The target is a MarR family transcriptional regulator from Actinomycetes, a DNA-binding protein, and the sequence here may be just one domain of it. The binding site is mostly helical, with an adjoining loop, and mixes aromatic, aliphatic and charged side chains.

Target sequence: MDKAYETAKTLMELAWWVQRKGPIRSGLEPLPAAERAVLRYLEHHDGAGVTEVGSALNMKTSNVSAVVRALSERGLVEKSSDPRDKRKSLLHRTDLARANKGRIDAAVTGALEEVLGELSPEHRESLFDSLEALSEVASRLRPYG

Starting binder, a 73-residue minibinder: SLTYEDIKNNEFYQIQAMFFMKQYADVLGVDPEEENLSEEKLRKLYTLFALFLDLDDKGYTDEQIEEIFKKIL

This is the structural model for those sequences.
């Protein structure tokens, strides 16, 4: 039995169910995948330009612009002009987007707390003890950059 | 959108299709623990999984997707 394969499958299944539970329990309507990807990028790159987002997400500039327009119409992203180059737009998450992220995170935590409470104390402790190791694995798998 | 061949040739998608099957087993009319699906069953499963991915990408909720499957199955 290949322990690495078993680990990958187990983590993939866990990620699958966690992703499905969070948005639903938040009470927020789900967003299309492209809109989620742009918001996630801006979470860590506030003030990014449209070209930067396109490069990071492997999306055409015209597609990024359409996604940003949809997010702006939802009140989740706003633009500002780059004072050094008026033809560039800088993208920012709004206060609403940050609040929505907080609600999603709380929903994910709540779903996990519910399930964790159903585990044996031994399994719960083993899971918590493994978090540092799992974080290290994730760090080593992330692309450099 | 993904085709059956795209999924058949990519173990990552195949694994996700099994999670999809477990999630929607009741509406699909399948045993979520069945391990040795026939070629015919796999073709149907992967086709529905591809549809699920398209709907999810467009922002449909799990409830909305289930309702769509109830209507077409």
């Amino acid at each position: 039995m290949d322990k690495a394969y078993e680990t990958a499958k187990t983590l993939m299944e866990l990620a699958w169910w966690v992703q499905r539970k969070g948005p639903i329990r938040s009470g927020l309507e789900p967003l299309p995948a492209a809109e989620r990807a742009v918001l996630r990028y801006l979470e860590h790159h506030d003030g990014a330009g449209v070209t930067e987002v396109g490069s990071a997400l492997n999306m055409k500039t015209s597609n990024v612009s359409a996604v940003v327009r949809a997010l702006s119409e939802r009140g989740l992203v706003e633009k500002s002009s780059d004072p050094r180059d008026k033809r560039k737009s800088l993208l920012h998450r709004t206060d609403l987007a940050r609040a929505n992220k907080g609600r999603i995170d709380a929903a994910v935590t709540g779903a996990l707390e519910e399930v964790l409470g159903e585990l044996s104390p031994e399994h719960r402790e083993s899971l918590f003890d493994s978090l540092e190791a799992l974080s290290e694995v994730a760090s080593r798998l992330r692309p450099y950059g | 959108s993904l085709t059956y061949e795209d999924i058949k040739n990519n173990e990552f998608y195949q694994i996700q299709a099994m999670f999809f099957m477990k999630q929607y087993a009741d509406v699909l009319g399948v045993d979520p623990e069945e391990e040795n699906l026939s070629e015919e069953k796999l073709r149907k499963l992967y086709t529905l999984f591809a549809l699920f991915l398209d709907l999810d990408d467009k922002g449909y909720t799990d409830e909305q997707i289930e309702e769509i499957f109830k209507k077409i199955l």

All structures and outcomes here come from computational prediction, and none is measured. Each variant carries one replacement in the binder and is compared with the parent, the best design so far.

What does Q23W do in the binder's second helix?

Prediction: The variant ranks lower. Gln23 hydrogen-bonds to the target's Trp16 and lies against its Trp17. With tryptophan here, the binder cannot be placed reliably, so the new contacts are unknown. A bulky ring may be a poor substitute for a slender polar side chain.

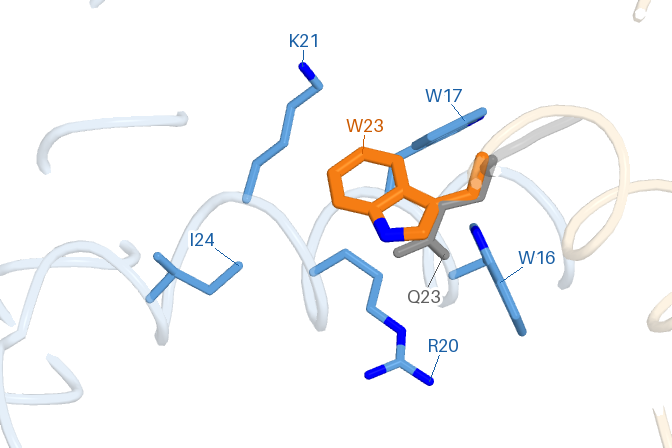
Q23W near target Trp16, Trp17 and Arg20, with the old side chain gray, the new one orange and target residues blue. Only one of the repeated predictions is pictured each time, with dashes for its possible hydrogen bonds; the description keeps to bonds found in a majority of the models.

How does F12A, in the same helix, fare?

Prediction: The ranking is about the same. Phe12 rests against the target's Met12, which alanine only grazes, so this ring seems to contribute little. The parent stays.

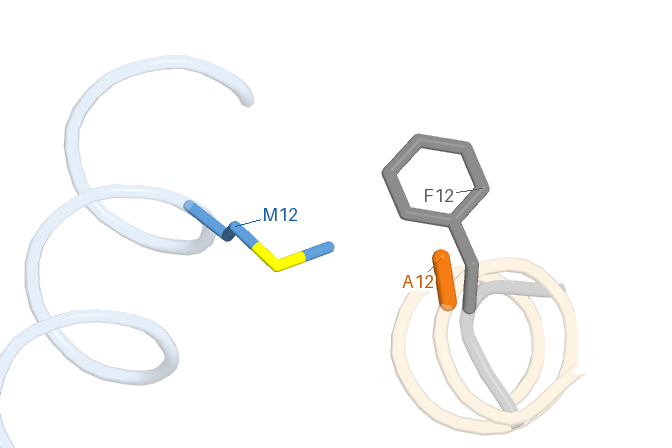
F12A beside target Met12.

What about E33D, in a binder loop?

Prediction: It ranks level with the parent and is not kept. Both side chains are acidic, and neither makes lasting contact with the target.

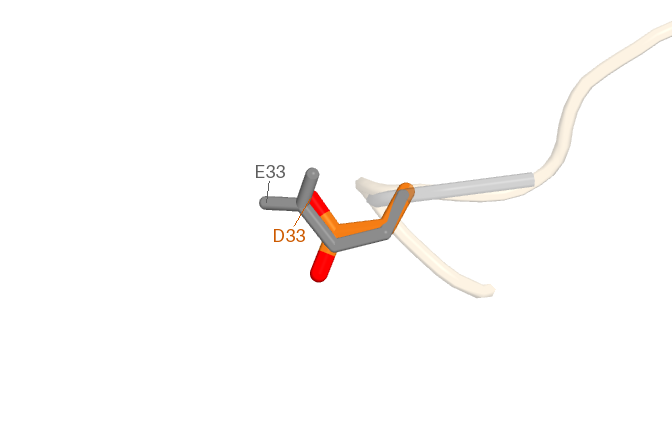
E33D, with no target residue near enough to draw.

What follows from D57S in the third helix?

Prediction: There is little change, and Asp57 stays. Serine gives up aspartate's packing against the target's Ala33 but retains the hydrogen bond between their backbones, which needs no particular side chain.

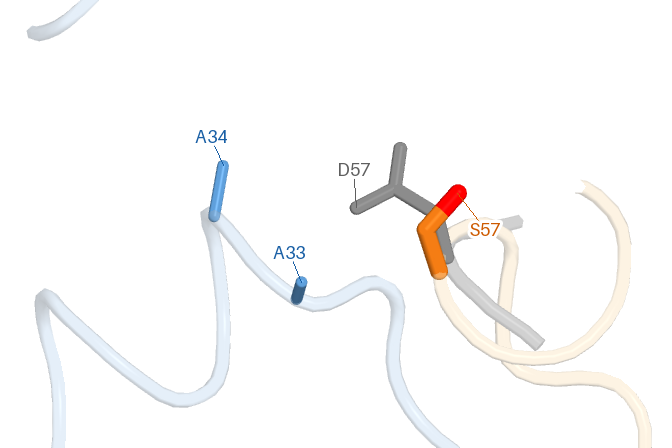
D57S with target Ala33 and Ala34.

How does the loop replacement T61S compare?

Prediction: This variant is predicted to bind better and becomes the parent. Threonine and serine both sit against the target's Pro30, so the contacts do not explain the gain. Shedding a methyl group may let the loop settle more comfortably.

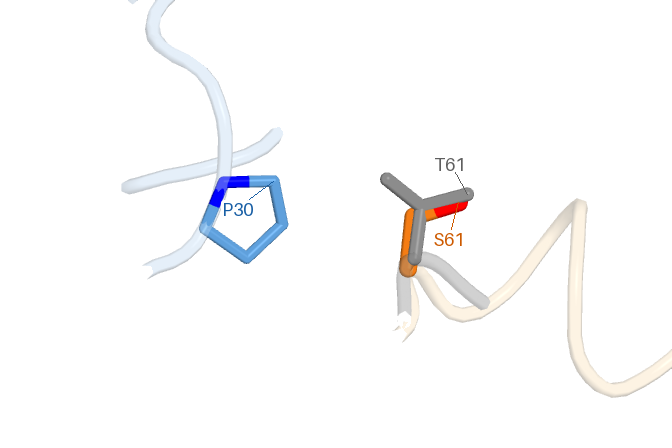
T61S next to target Pro30.

What happens with Y24F in the second helix?

Prediction: It ranks higher and is carried forward with Ser61. Neither ring holds a contact with the target, and the binder's Phe52 even loses its packing against target Arg20. Any benefit of removing the hydroxyl is presumably indirect, perhaps in how the binder's helices fit together.

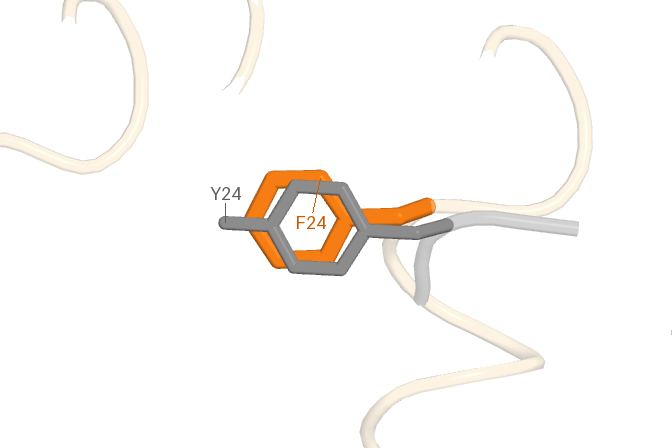
Y24F, with no target residue within drawing range.

And F20Y, a turn away?

Prediction: Modelled binding is much worse. Phe20 lies against the target's Trp16, whereas the tyrosine variant has no dependable binding arrangement. The added hydroxyl may lack room or a hydrogen-bonding partner in this hydrophobic spot.

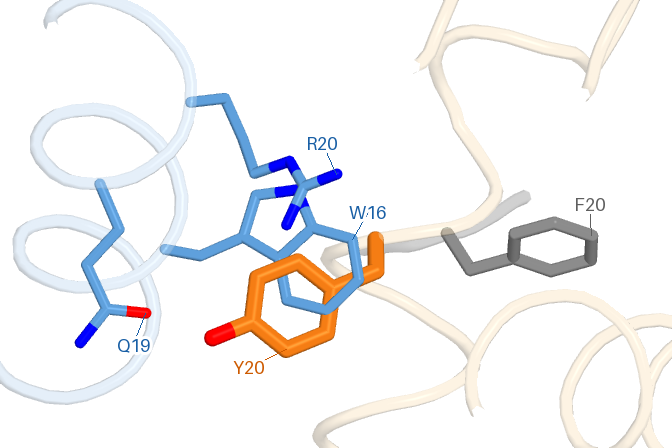
F20Y laid onto the parent's pose, near target Trp16, Gln19 and Arg20.

What is the effect of F52E in the third helix?

Prediction: The variant ranks far lower. Phe52 covers part of the target's Trp16, and glutamate trades that for a salt bridge to target Arg20. The binder's Asp56 switches its own salt bridge from Arg20 to target Arg36, while binder Gln23 gains a hydrogen bond to Arg20. These polar contacts apparently cannot make up for the lost aromatic packing.

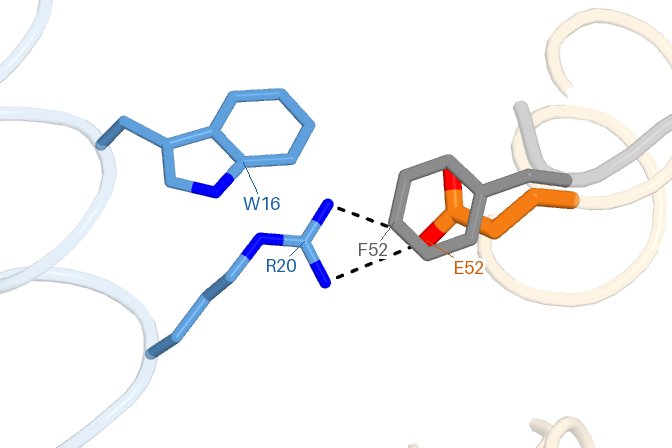
F52E with target Trp16 and Arg20.

Where does K58M, further along that helix, rank?

Prediction: It ranks lower than the parent. Lysine and methionine both just brush the target's Pro32, and binder Asp56 gains a salt bridge to target Arg36. Neither observation accounts for the drop, though the lost positive charge might.

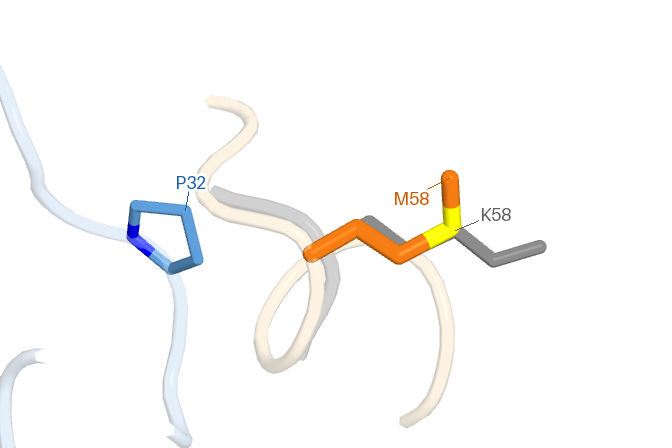
K58M near target Pro32.

What does S61W do to the design?

Prediction: It is expected to bind worse. Serine meets the target's Pro30, while tryptophan also spreads over target Pro23, Ile24, Leu28 and Glu29. Elsewhere, the salt bridge from binder Lys22 to target Glu13 disappears. The large ring may win its extra contact by shifting the binder out of position.

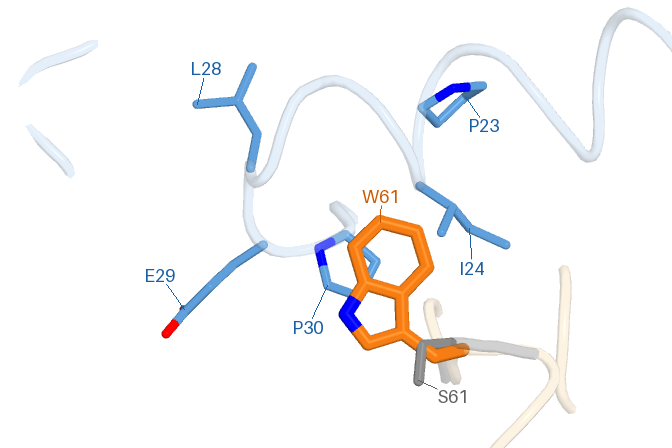
S61W among target Pro23, Ile24, Leu28, Glu29 and Pro30.

How does I15A fare in the second helix?

Prediction: The ranking is lower. In the parent, Ile15 nestles among the target's Tyr5, Lys9 and Met12, but alanine scarcely reaches even Met12. Binder Asp56 picks up a salt bridge to target Arg36, which seems not to offset the missing hydrophobic bulk.

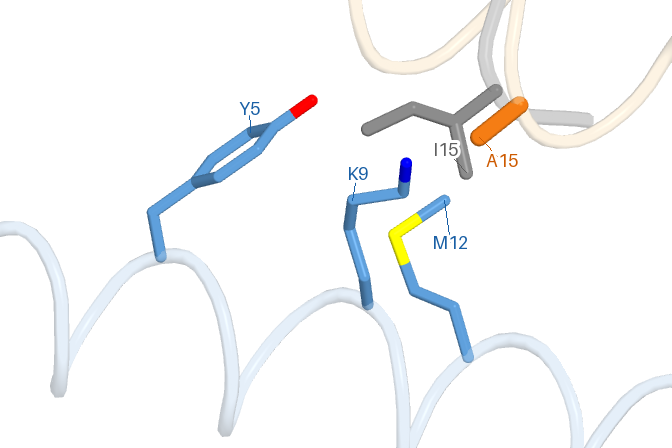
I15A with target Tyr5, Lys9 and Met12.

What comes of D57W?

Prediction: This variant ranks much lower. Tryptophan leans on the target's Ala34 and Met59, but the backbone hydrogen bond to target Ala33 is gone. Binder Ser61 also leaves target Pro30, while binder Asp56 gains a salt bridge to target Arg36. Serine at position 57 keeps both the backbone bond and the ranking, which suggests that bulk disrupts a close approach here.

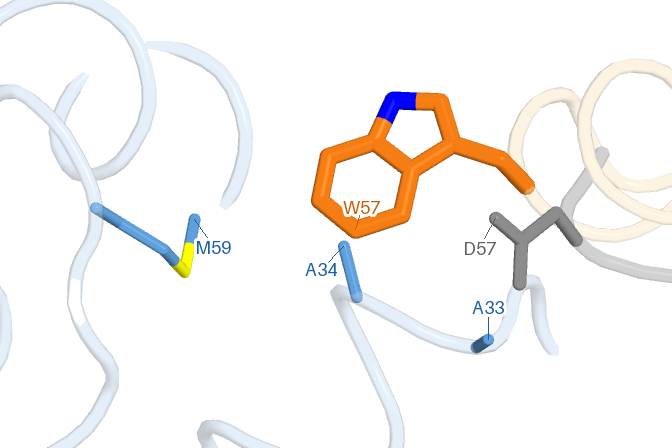
D57W near target Ala33, Ala34 and Met59.

What about F19K, in the second helix?

Prediction: It is predicted to bind far worse. Phe19 spans the target's Met12, Glu13 and Trp16, and with lysine the binder's placement becomes uncertain. Although lysine could in principle pair with Glu13, the position probably needs a broad nonpolar surface.

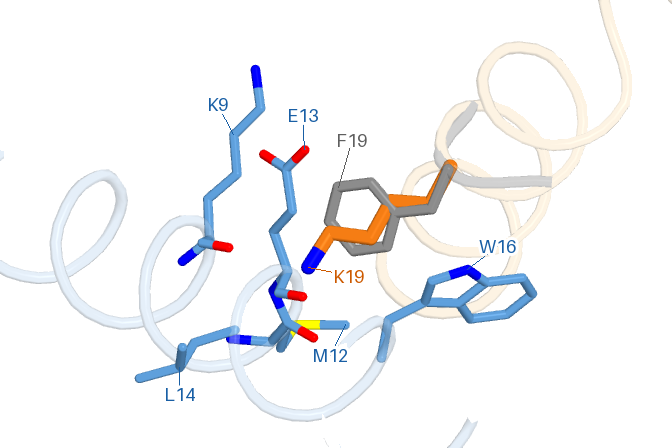
F19K laid onto the parent's pose, near target Met12, Glu13 and Trp16.

How does Q64K, in the fourth helix, compare?

Prediction: The variant ranks higher and takes over as parent, retaining Ser61 and Phe24. Neither glutamine nor lysine has a persistent target contact, but binder Phe52 regains its packing against target Arg20. The effect looks indirect, perhaps through a better charge balance in this acidic stretch of the binder.

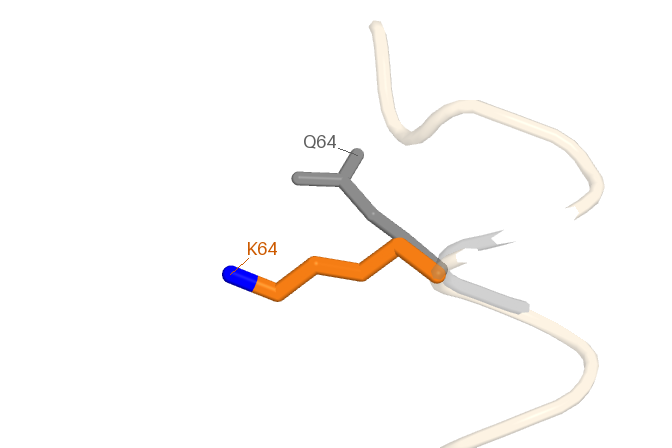
Q64K, with no target residue close enough to show.

What happens with E11P, early in the second helix?

Prediction: Computed binding is worse. Glu11 both hydrogen-bonds to the target's Tyr5 and rests against it, and proline does neither. Binder Phe52 also loses touch with target Arg20. The cost could come from these lost contacts or from proline's constraint on the backbone.

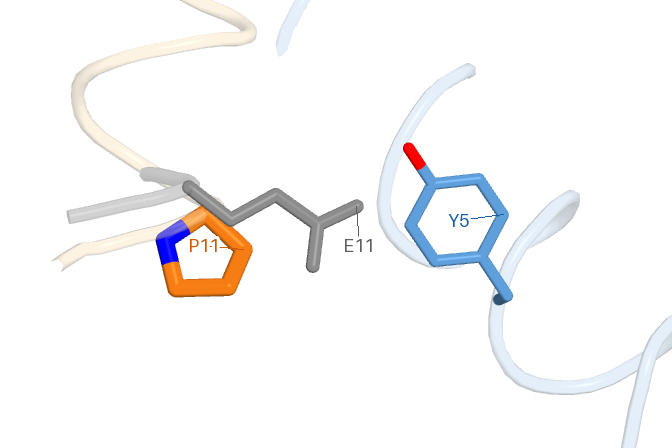
E11P beside target Tyr5.

What does K58T do?

Prediction: It ranks far lower. Threonine, like lysine, only skims the target's Pro32, so the contacts leave this unexplained. Both replacements tried here remove a positive charge, and threonine's branched side chain may also suit the helix poorly.

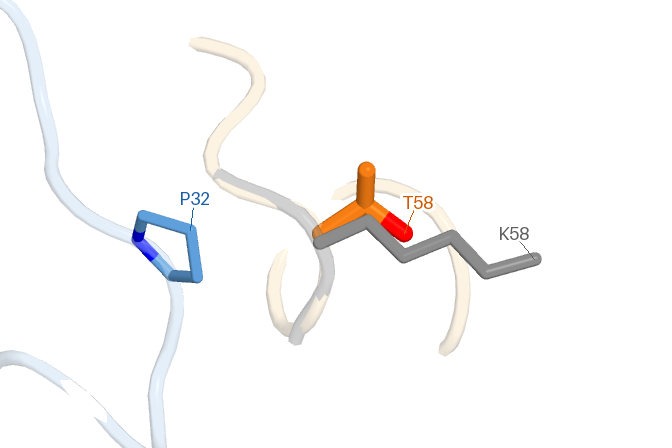
K58T near target Pro32.

How does F19L fare?

Prediction: The variant is predicted to bind much worse. Leucine still meets the target's Glu13 and Trp16 but no longer reaches its Met12. Around Trp16, the binder's Gln16 moves into contact and its Phe49 drops out. Taken with the lysine result, this suggests that the size and flat shape of the phenyl ring matter as well as its hydrophobicity.

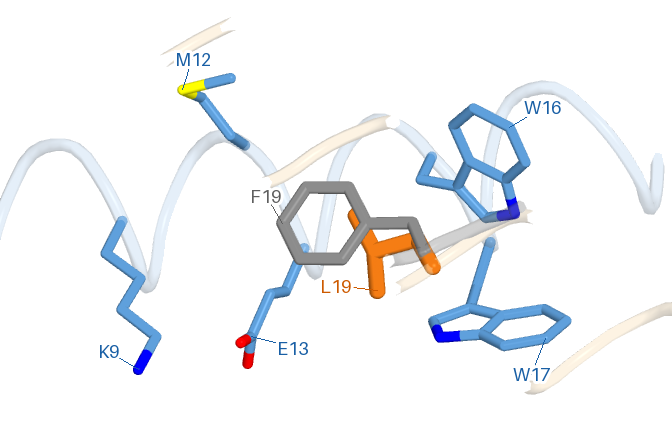
F19L with target Met12, Glu13 and Trp16.

Where does S61M rank?

Prediction: It ranks much lower than the parent. Methionine sits against the target's Pro30 as serine does, while binder Phe52 loses its packing against target Arg20. Serine outranks threonine, tryptophan and methionine here, so a small side chain seems to fit best, though the penalty does not simply follow size.

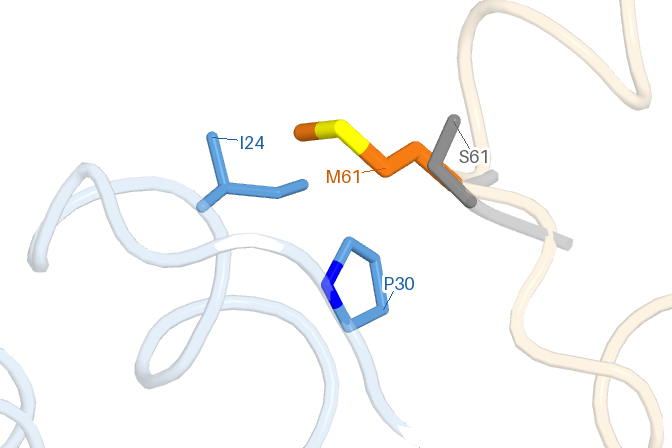
S61M near target Ile24 and Pro30.

The best design overall combines T61S, Y24F and Q64K. It ranks far higher than the starting binder, and its interface is predicted with confidence.

Final sequence: SLTYEDIKNNEFYQIQAMFFMKQFADVLGVDPEEENLSEEKLRKLYTLFALFLDLDDKGYSDEKIEEIFKKIL

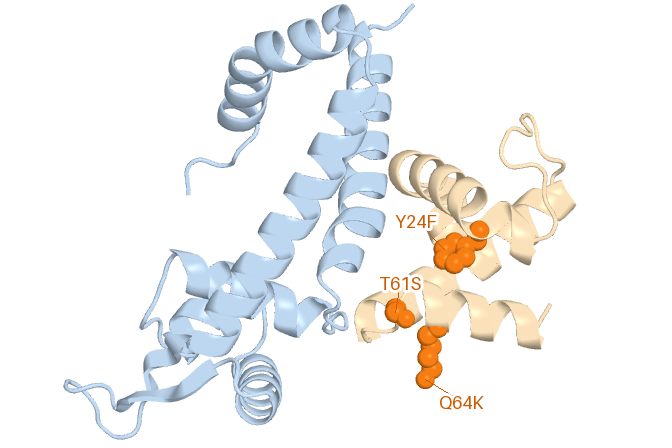
The final complex, with the target pale blue, the binder pale orange and the side chains that differ from the start as orange spheres.

The predictions favor a binder that surrounds the target's Trp16 with phenylalanines. Binder Phe19, Phe20 and Phe52 carry this patch, and every replacement tried at them ranks far lower. Binder Phe49 joins them, though it is untested. Along the same target helix, the predictions favor a substantial hydrophobic side chain at binder position 15 against Tyr5 and Met12, glutamate over proline at 11 for Tyr5, and glutamine over tryptophan at 23 for Trp16 and Trp17. The ring at binder position 12 appears dispensable.

Salt bridges border this core, from binder Lys22 to target Glu13 and from binder Asp56 and Asp62 to target Arg20, although none of these binder residues is varied. Near the target's Pro30 and Ala33, the predictions favor compact side chains: serine at binder position 61, and aspartate or serine at 57 with its backbone hydrogen bond intact. They also prefer the binder's Phe24, Lys58 and Lys64, despite little or no direct contact. The changes to avoid are adding a charge or hydroxyl to the aromatic patch, shrinking binder residues 15 or 19, and putting bulk at 57 or 61, even when that brings new contacts.